Interviewer: The chemical problem here is to cover exposed aromatic side chains while also satisfying the polar groups and loop backbone between them. The target is a glutathione peroxidase from Alphaproteobacteria, and the binder is a nanobody, numbered sequentially along its chain.

The target sequence is: MRQKHISRRIWLNGLIAIGIAQIIIGRAAMAGDQATGDAYQFEFAALDGGKLPLSAWRGHPILVVNTASFCGYTPQYRDLEALWKQYRDRGVIVLGVPSNDFGQQEPGSATEIKQFCETNYDVDFPLTEKYRVVGADAHPFYRWAAGVLGEGGAPRWNFHKYLIGANGQLAGTWPSGVRPTDKAITGEIDTALAGK

The starting nanobody is: QWQLVESGGGLVQAGGSLRLSCTASGFSISTYAMAWYRQTAGNEREWVAFISFKDVTFYAKSVKGRFTISRDNAKNTVYLQMNSLKPEDTAVYYCATAVVVGDDYDEIHWGQGTPVTVSS

Co-folded model of the target and the binder:
């Protein structure tokens, strides 16, 4: 049987670079075609049951990261846990959103994902149920974020990061290769904390 | 140079068992998640089983309870024990690991595959 080689390059072209999000956020708020409102209108189902309305974290910066268990970037769970422990007492929320959208790299059930995160990375920050994060069927939060940022604003791979500022607005976006503990991200988190 | 070499495939009667092996060279599996995929004619590869570097295992619904993934880090080898085989398990089976490539994405590093045929 001919092996269908899925080239990463078919869907990876056009990666949006770090740092543009701050400029885009201010400019995108002017456009009438973008999503309206703030992040607090959205709610996720929690991985272990219950609900995670973003409005429960009003006034707190939220780092939202789409995740996967079988990805070269999966070791970033360690960085996310470190960031969570460093910032949680200062009111920063880390929210992981498991998704199978990229490379089918999150195939497990909610129970399997929870066990994986706890066992391999000692994760204790909030995780949602598995969601789509790109396209028309993406969770409304992801459609909103892509609408605010415009072309190239949607996640392009696993471990894409969005920062929601203390005012509920998009404050930053970073691709997979920027580690959660990178100064580009922690600098924006510190800025968001200062504006509380 | 990273290589994954699968072995242990073949022809087996429905209800039978096979044990696939995947030996890695050029890197140590002890710090990587490892997976088995399979591919039938005219279809994309589908995930079958996954084992994390701390031995947390996931299984596709179609194989759960019948297949067991395991690893032996000292032999740099991953196994797939396949029991109660069904004709629909007929496929080429691939060992895989995920590797970061640049800043933008990762890539699945594949073995060459080992064919499994389950006769009815």
């Amino acid at each position: 049987m001919r092996q269908k080689h899925i080239s990463r390059r078919i869907w990876l072209n056009g990666l949006i670079a770090i740092g543009i999000a701050q400029i885009i956020i201010g400019r995108a708020a002017m456009a009438g075609d973008q999503a309206t409102g703030d992040a607090y209108q959205f709610e996720f189902a929690a991985l272990d049951g219950g609900k995670l309305p973003l409005s429960a974290w009003r006034g707190h910066p939220i780092l939202v990261v789409n995740t996967a268990s079988f990805c070269g970037y999966t070791p970033q769970y360690r960085d996310l846990e470190a960031l969570w422990k460093q910032y949680r007492d200062r009111g920063v929320i880390v929210l992981g959103v498991p998704s199978n959208d990229f490379g089918q790299q999150e195939p497990g059930s909610a129970t399997e994902i929870k066990q994986f995160c706890e066992t391999n990375y000692d994760v204790d920050f909030p995780l949602t149920e598995k969601y789509r994060v790109v396209g028309a069927d993406a969770h409304p939060f992801y459609r909103w974020a892509a609408g605010v940022l415009g072309e190239g604003g949607a996640p392009r791979w696993n471990f894409h990061k969005y920062l929601i500022g203390a005012n509920g607005q998009l404050a930053g976006t970073w691709p997979s290769g920027v580690r959660p503990t990178d100064k580009a991200i922690t600098g924006e988190i510190d800025t968001a904390l200062a504006g509380k | 140079q990273w290589q994954l070499v699968e072995s242990g495939g073949g022809l087996v009667q429905a209800g039978g068992s096979l044990r696939l092996s995947c030996t890695a060279s050029g890197f140590s599996i002890s710090t990587y998640a490892m997976a088995w995929y399979r591919q039938t004619a005219g279809n994309e590869r589908e995930w079958v089983a996954f084992i994390s570097f701390k031995d947390v295992t996931f299984y596709a619904k179609s194989v759960k309870g019948r297949f067991t993934i395991s690893r032996d880090n000292a032999k740099n080898t991953v196994y797939l024990q396949m029991n109660s085989l069904k004709p629909e398990d007929t496929a080429v089976y691939y060992c895989a690991t995920a590797v970061v490539v640049g800043d933008d994405y990762d890539e699945i590093h594949w073995g060459q595959g080992t064919p499994v045929t389950v006769s009815s």

Designer: Every structure and every effect on binding discussed here is computed, not measured.

Interviewer: How does D104E, in the binder's CDR3, look for binding?

Designer: Unremarkable, with predicted binding about the same. The longer glutamate keeps the backbone hydrogen bond to target Y73 and adds a salt bridge to target R156. That brings no evident benefit, so the parent sequence, on which each new design is built, keeps D104.

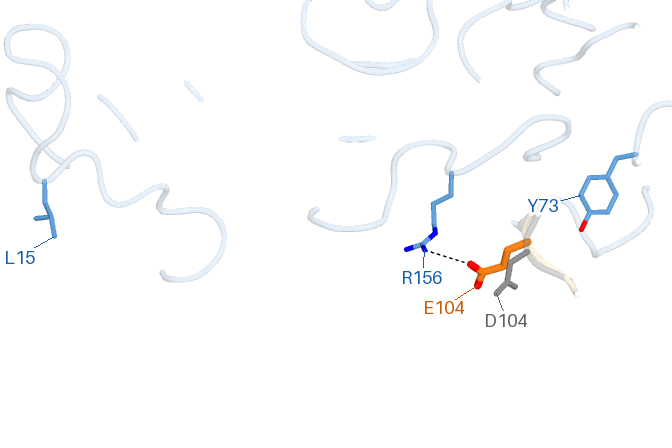
D104E is shown near target Y73 and R156, with the old side chain gray, the new one orange and target residues blue. Each close-up shows one of several predicted models, with close polar atoms joined by dashes; the text counts only contacts that most of the models share.

Interviewer: Would you expect A33F/F50T to help the binder engage the target?

Designer: No, it should hinder engagement. Binder A33 in CDR1 and F50 in CDR2 both lie against target F70, and F50 also meets target S69 and F116. Moving the ring may crowd one spot and hollow out another, but the design has no reliable pose to confirm that.

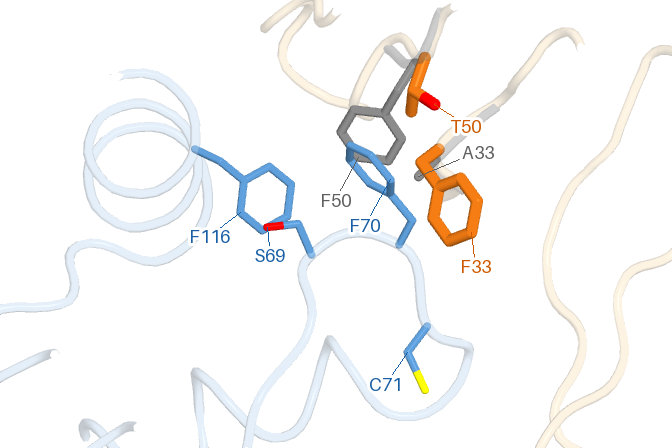
A33F/F50T is shown with target S69, F70 and F116.

Interviewer: Does V56S/A98D make the binder less effective?

Designer: Yes, far less effective in the prediction. In the parent sequence, V56 covers target Q115, F116 and T119, while A98 touches target F70 and C71. The new pose is uncertain. Burying a charge beside that ring could be costly, as could losing the valine's nonpolar surface.

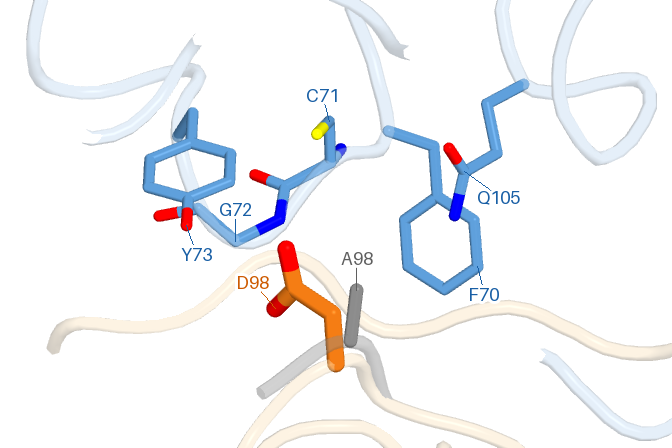
A98D is laid onto the earlier design's pose, beside target F70, C71 and G72.

Interviewer: How does A35V/V56Q look?

Designer: Very poor; predicted binding deteriorates sharply, leaving no dependable pose. Binder A35 is a framework residue against target F70, where a branched valine may not fit. Glutamine also puts a polar group where binder V56 met the target helix. Either change could be responsible.

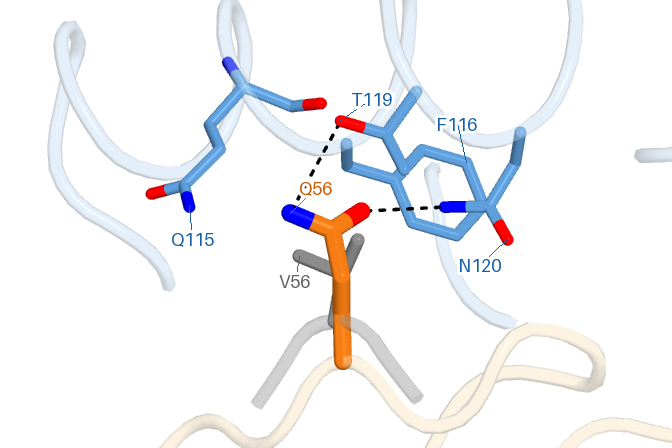
V56Q is shown with target Q115, F116 and T119.

Interviewer: Would you expect A98P to help?

Designer: Yes, it should help, and it enters the parent sequence. Proline keeps alanine's contacts with target F70 and C71 and also reaches G72. Its compact, uncharged ring probably fills the space better, and it may stiffen the base of CDR3.

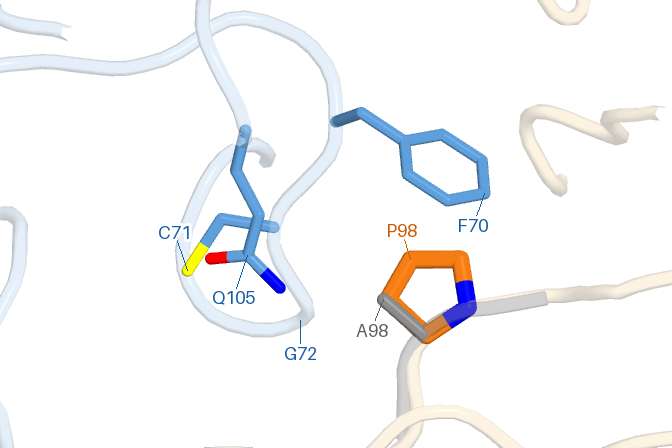
A98P is shown with target F70, C71 and G72.

Interviewer: Does F53L/D106M render the binder less effective?

Designer: Yes, it is predicted to be much less effective. Binder F53 rests on target N120 and Y121, while binder D106 hydrogen bonds to target Q105, W157 and the G72 backbone. Methionine cannot reproduce that network, which is a plausible cause, though the pose is unresolved and the leucine may contribute.

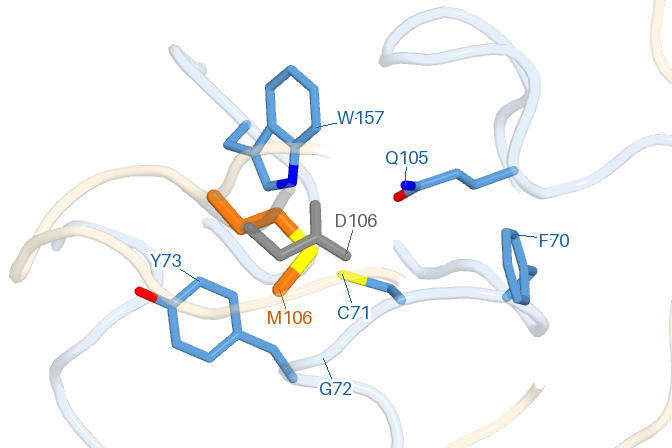
D106M is shown with target G72, Q105 and W157.

Interviewer: How does F53Q/K54Q, in CDR2, look for binding?

Designer: Poor; modelled binding deteriorates, although binder D104 gains contact with target P175. Binder Q54 preserves lysine's contacts with target T119 and N120, including the backbone hydrogen bond. Binder Q53, however, only grazes target N120 and Y121, so the missing ring is the likelier cause.

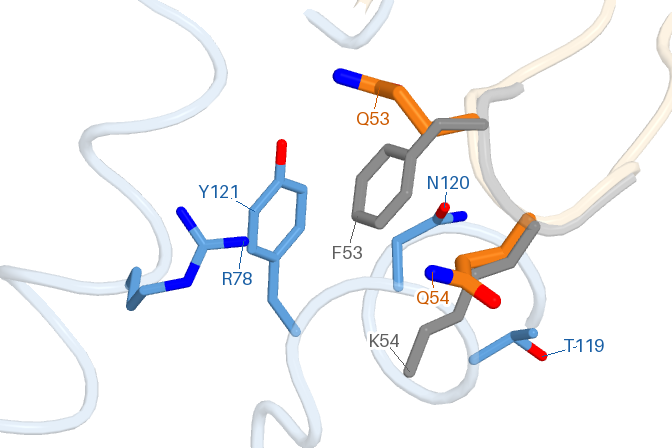
F53Q/K54Q is shown with target T119, N120 and Y121.

Interviewer: Should F58I/P98G help engagement?

Designer: No, it should hinder it severely. Binder F58 spans target S69, G108, E112 and F116, whereas isoleucine retains only E112. Glycine hardly reaches the target loop that proline covered, and binder I108 loses target F70. Packing thins in two places, and both may matter.

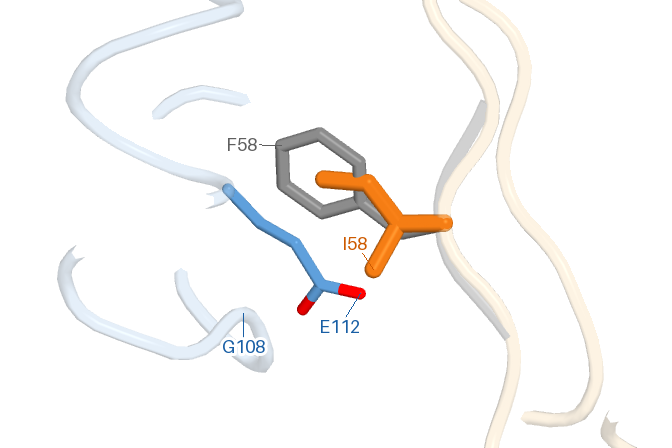
F58I is shown near target G108 and E112, with the old binder laid onto the new pose.

Interviewer: Does A33N/G102S make the binder less effective?

Designer: No, it is predicted to be far more effective, and both changes join the parent sequence. Binder N33 still touches target F70 and adds a hydrogen bond to the target S69 backbone. Binder S102 keeps the backbone bond that glycine made to target Y73. A small amide satisfying backbone beside a ring is an attractive explanation, but neither change is tested alone.

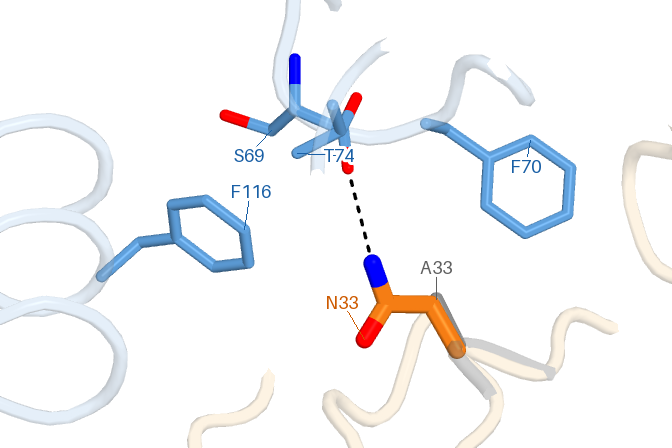
A33N is shown with target S69 and F70.

Interviewer: How does V100D/I108M look?

Designer: Very poor; computed binding falls steeply. Yet these CDR3 positions keep their partners, target G72 and Y73 for residue 100 and target F70 for residue 108, and binder D106 gains contact with target Y73. The contacts don't explain the loss, though stripping water from the new aspartate might.

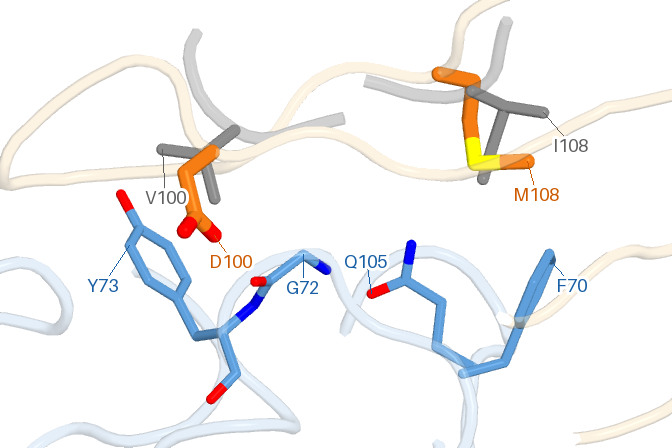
V100D/I108M is shown with target F70, G72 and Y73.

Interviewer: Would you expect F53I to help?

Designer: No, it should hinder engagement greatly. Phenylalanine lies against target N120 and Y121, while isoleucine merely brushes N120. This single change suggests that being hydrophobic is not enough here, and that the end of this target helix suits a ring's reach and flat face.

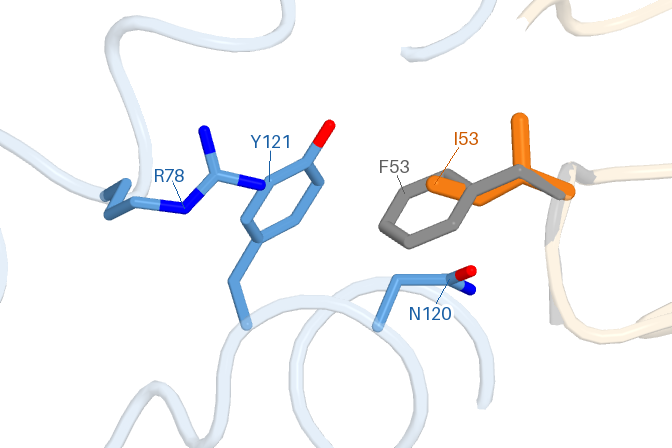
F53I is shown with target R78, N120 and Y121.

Interviewer: Does D55G/Y105R render the binder less effective?

Designer: No, more effective by prediction, so the parent sequence takes both. Binder R105 keeps tyrosine's packing against target W157 and its backbone bond to target Y73, while binder D104 gains a salt bridge to target R156. Binder position 55 has no lasting target contact before or after. Both changes make the binder less negative and might adjust its loops, so the credit cannot be assigned.

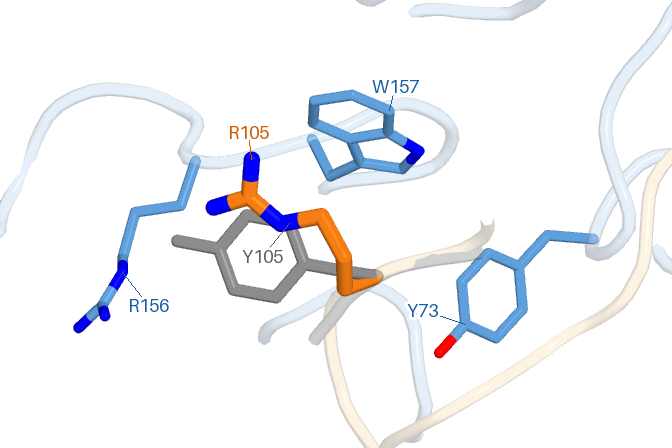
Y105R is shown with target Y73, R156 and W157.

Interviewer: How does S102G/D106S look for binding?

Designer: Poor; predicted binding weakens. Binder position 102 loses its backbone bond to target Y73. Serine at 106 still bonds to the target G72 backbone, but gives up aspartate's packing and its bonds to target Q105 and W157. It seems only a partial substitute.

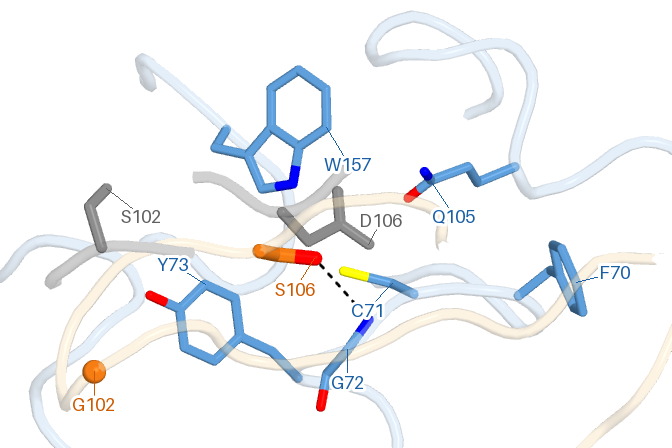
S102G/D106S is shown with target G72, Y73, Q105 and W157.

Interviewer: Would V100T/R105D help the binder engage?

Designer: No, it should be a large setback. Binder T100 keeps target Y73 but loses G72. Binder D105 leaves target W157 and scarcely meets Y73. Binder P98 also loses target G72, and the backbone bonds from binder S102 to target Y73 and from binder D103 to target G177 disappear. Another carboxylate in an already acidic stretch may distort CDR3, though threonine could share the blame.

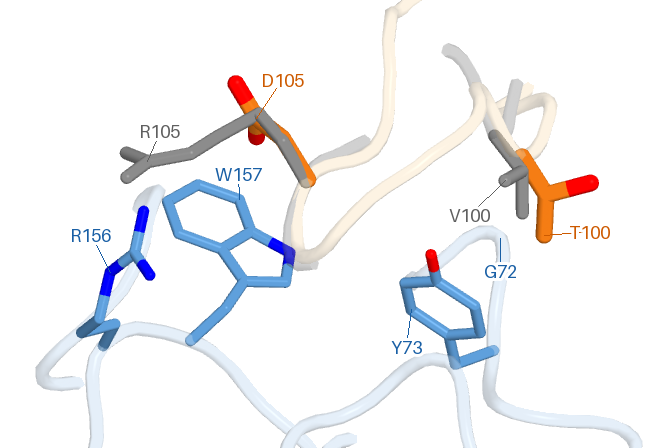
V100T/R105D is shown with target G72, Y73, R156 and W157.

Interviewer: Is the binder less effective with D106G?

Designer: Yes, far less effective, as modelled. Aspartate fits against target C71, G72 and W157 and hydrogen bonds to target G72, Q105 and W157. Glycine leaves only a faint touch on W157. Because this change comes alone, it is the clearest evidence that the aspartate matters.

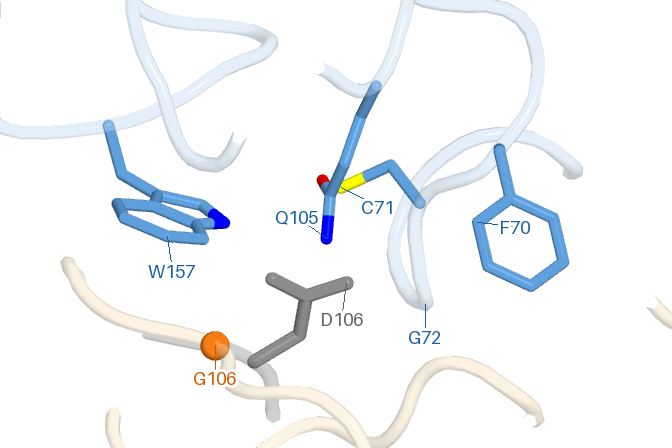
D106G is shown with target C71, G72, Q105 and W157.

Interviewer: How does K54Y/R105W look?

Designer: Very poor; expected binding drops substantially. Binder Y54 retains lysine's contacts with target T119 and N120. Binder W105 still meets target W157 but loses the backbone bond to target Y73. The bulky indole may shift the loop, or removing two positive charges may hurt.

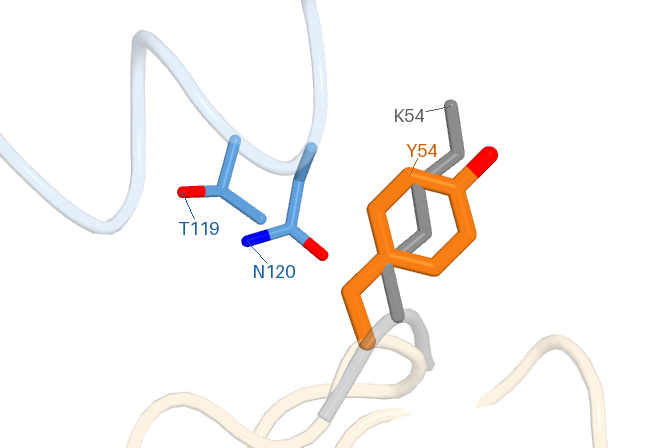
K54Y is shown with target T119 and N120.

Interviewer: Would you expect S52L to help?

Designer: No, it should strongly hinder engagement. This CDR2 serine touches target F116 and hydrogen bonds to target N120. Leucine touches both but cannot make that bond. Its bulk apparently displaces neighbours too: binder N33 loses its bond to target S69, binder F50 leaves target F116, and binder F53 leaves target N120.

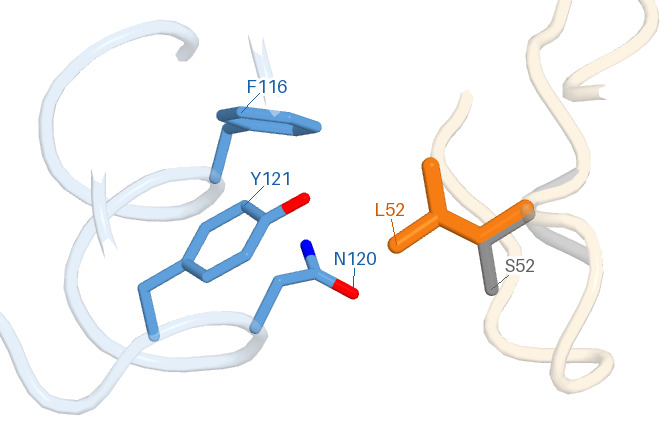
S52L is shown near target F116, N120 and Y121, with the old binder laid onto the new pose.

Interviewer: Does D106G/I108T make the binder less effective?

Designer: Yes, it is predicted to be much less effective. Glycine again forfeits the aspartate's network. Binder T108 trades packing on target F70 for a hydrogen bond to target Q105. Binder Y37, P98 and R105 also lose contacts with target F70, G72 and Y73, respectively. New bonds from binder Y37 to the target Q104 backbone and from the binder Y59 backbone to target E112 apparently cannot compensate.

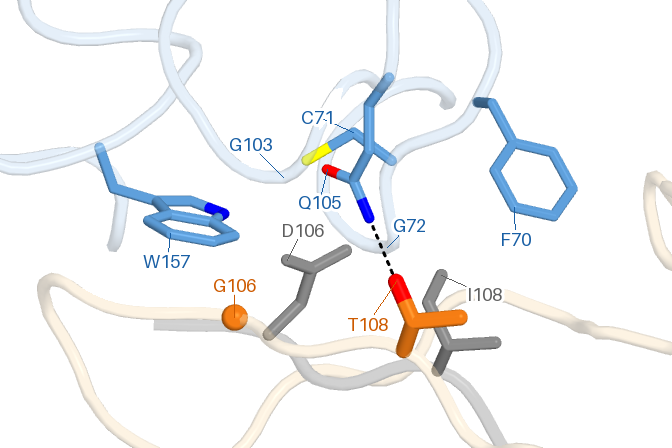
D106G/I108T is shown with target F70, Q105 and W157.

Interviewer: Which design comes out best overall?

Designer: The one carrying A33N/D55G/A98P/G102S/Y105R. It is predicted to bind far better than the start, with a confidently modelled interface.

Its sequence is: QWQLVESGGGLVQAGGSLRLSCTASGFSISTYNMAWYRQTAGNEREWVAFISFKGVTFYAKSVKGRFTISRDNAKNTVYLQMNSLKPEDTAVYYCATPVVVSDDRDEIHWGQGTPVTVSS

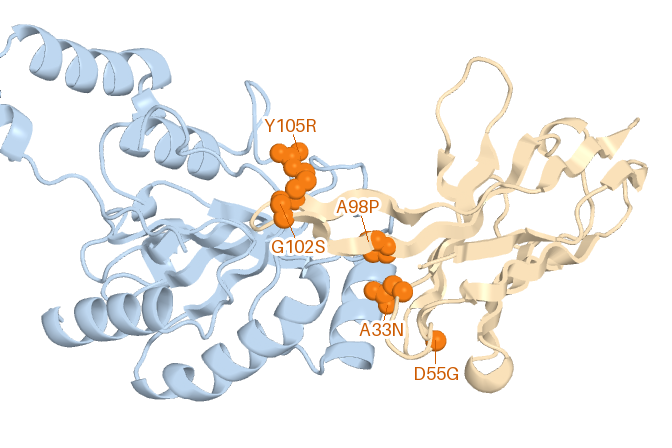
The final complex is shown with the target pale blue, the binder pale orange and the side chains that differ from the start as orange spheres.

Interviewer: So what does this target want from a binder?

Designer: The predictions favor close, uncharged packing around target F70, supplied by binder N33, A35, Y37, F50, P98 and I108. Proline at 98 helps by itself. Asparagine at 33 adds a bond to the target backbone, though its benefit appears only alongside G102S.

Along the target helix bearing F116 and N120, they favor an aromatic ring at binder 53 and a small hydrogen-bonding residue at 52, probably with binder F58 and V56 retained. In CDR3, they favor aspartate at 106 to link target G72, Q105 and W157, and a loop shape that offers backbone bonds to target Y73. Binder V100 and R105 suit that shape, on the evidence of paired changes.

They disfavor bulk at binder 52, losing the ring at 53 and replacing D106. Less certainly, they disfavor new acidic residues at binder 98, 100 or 105.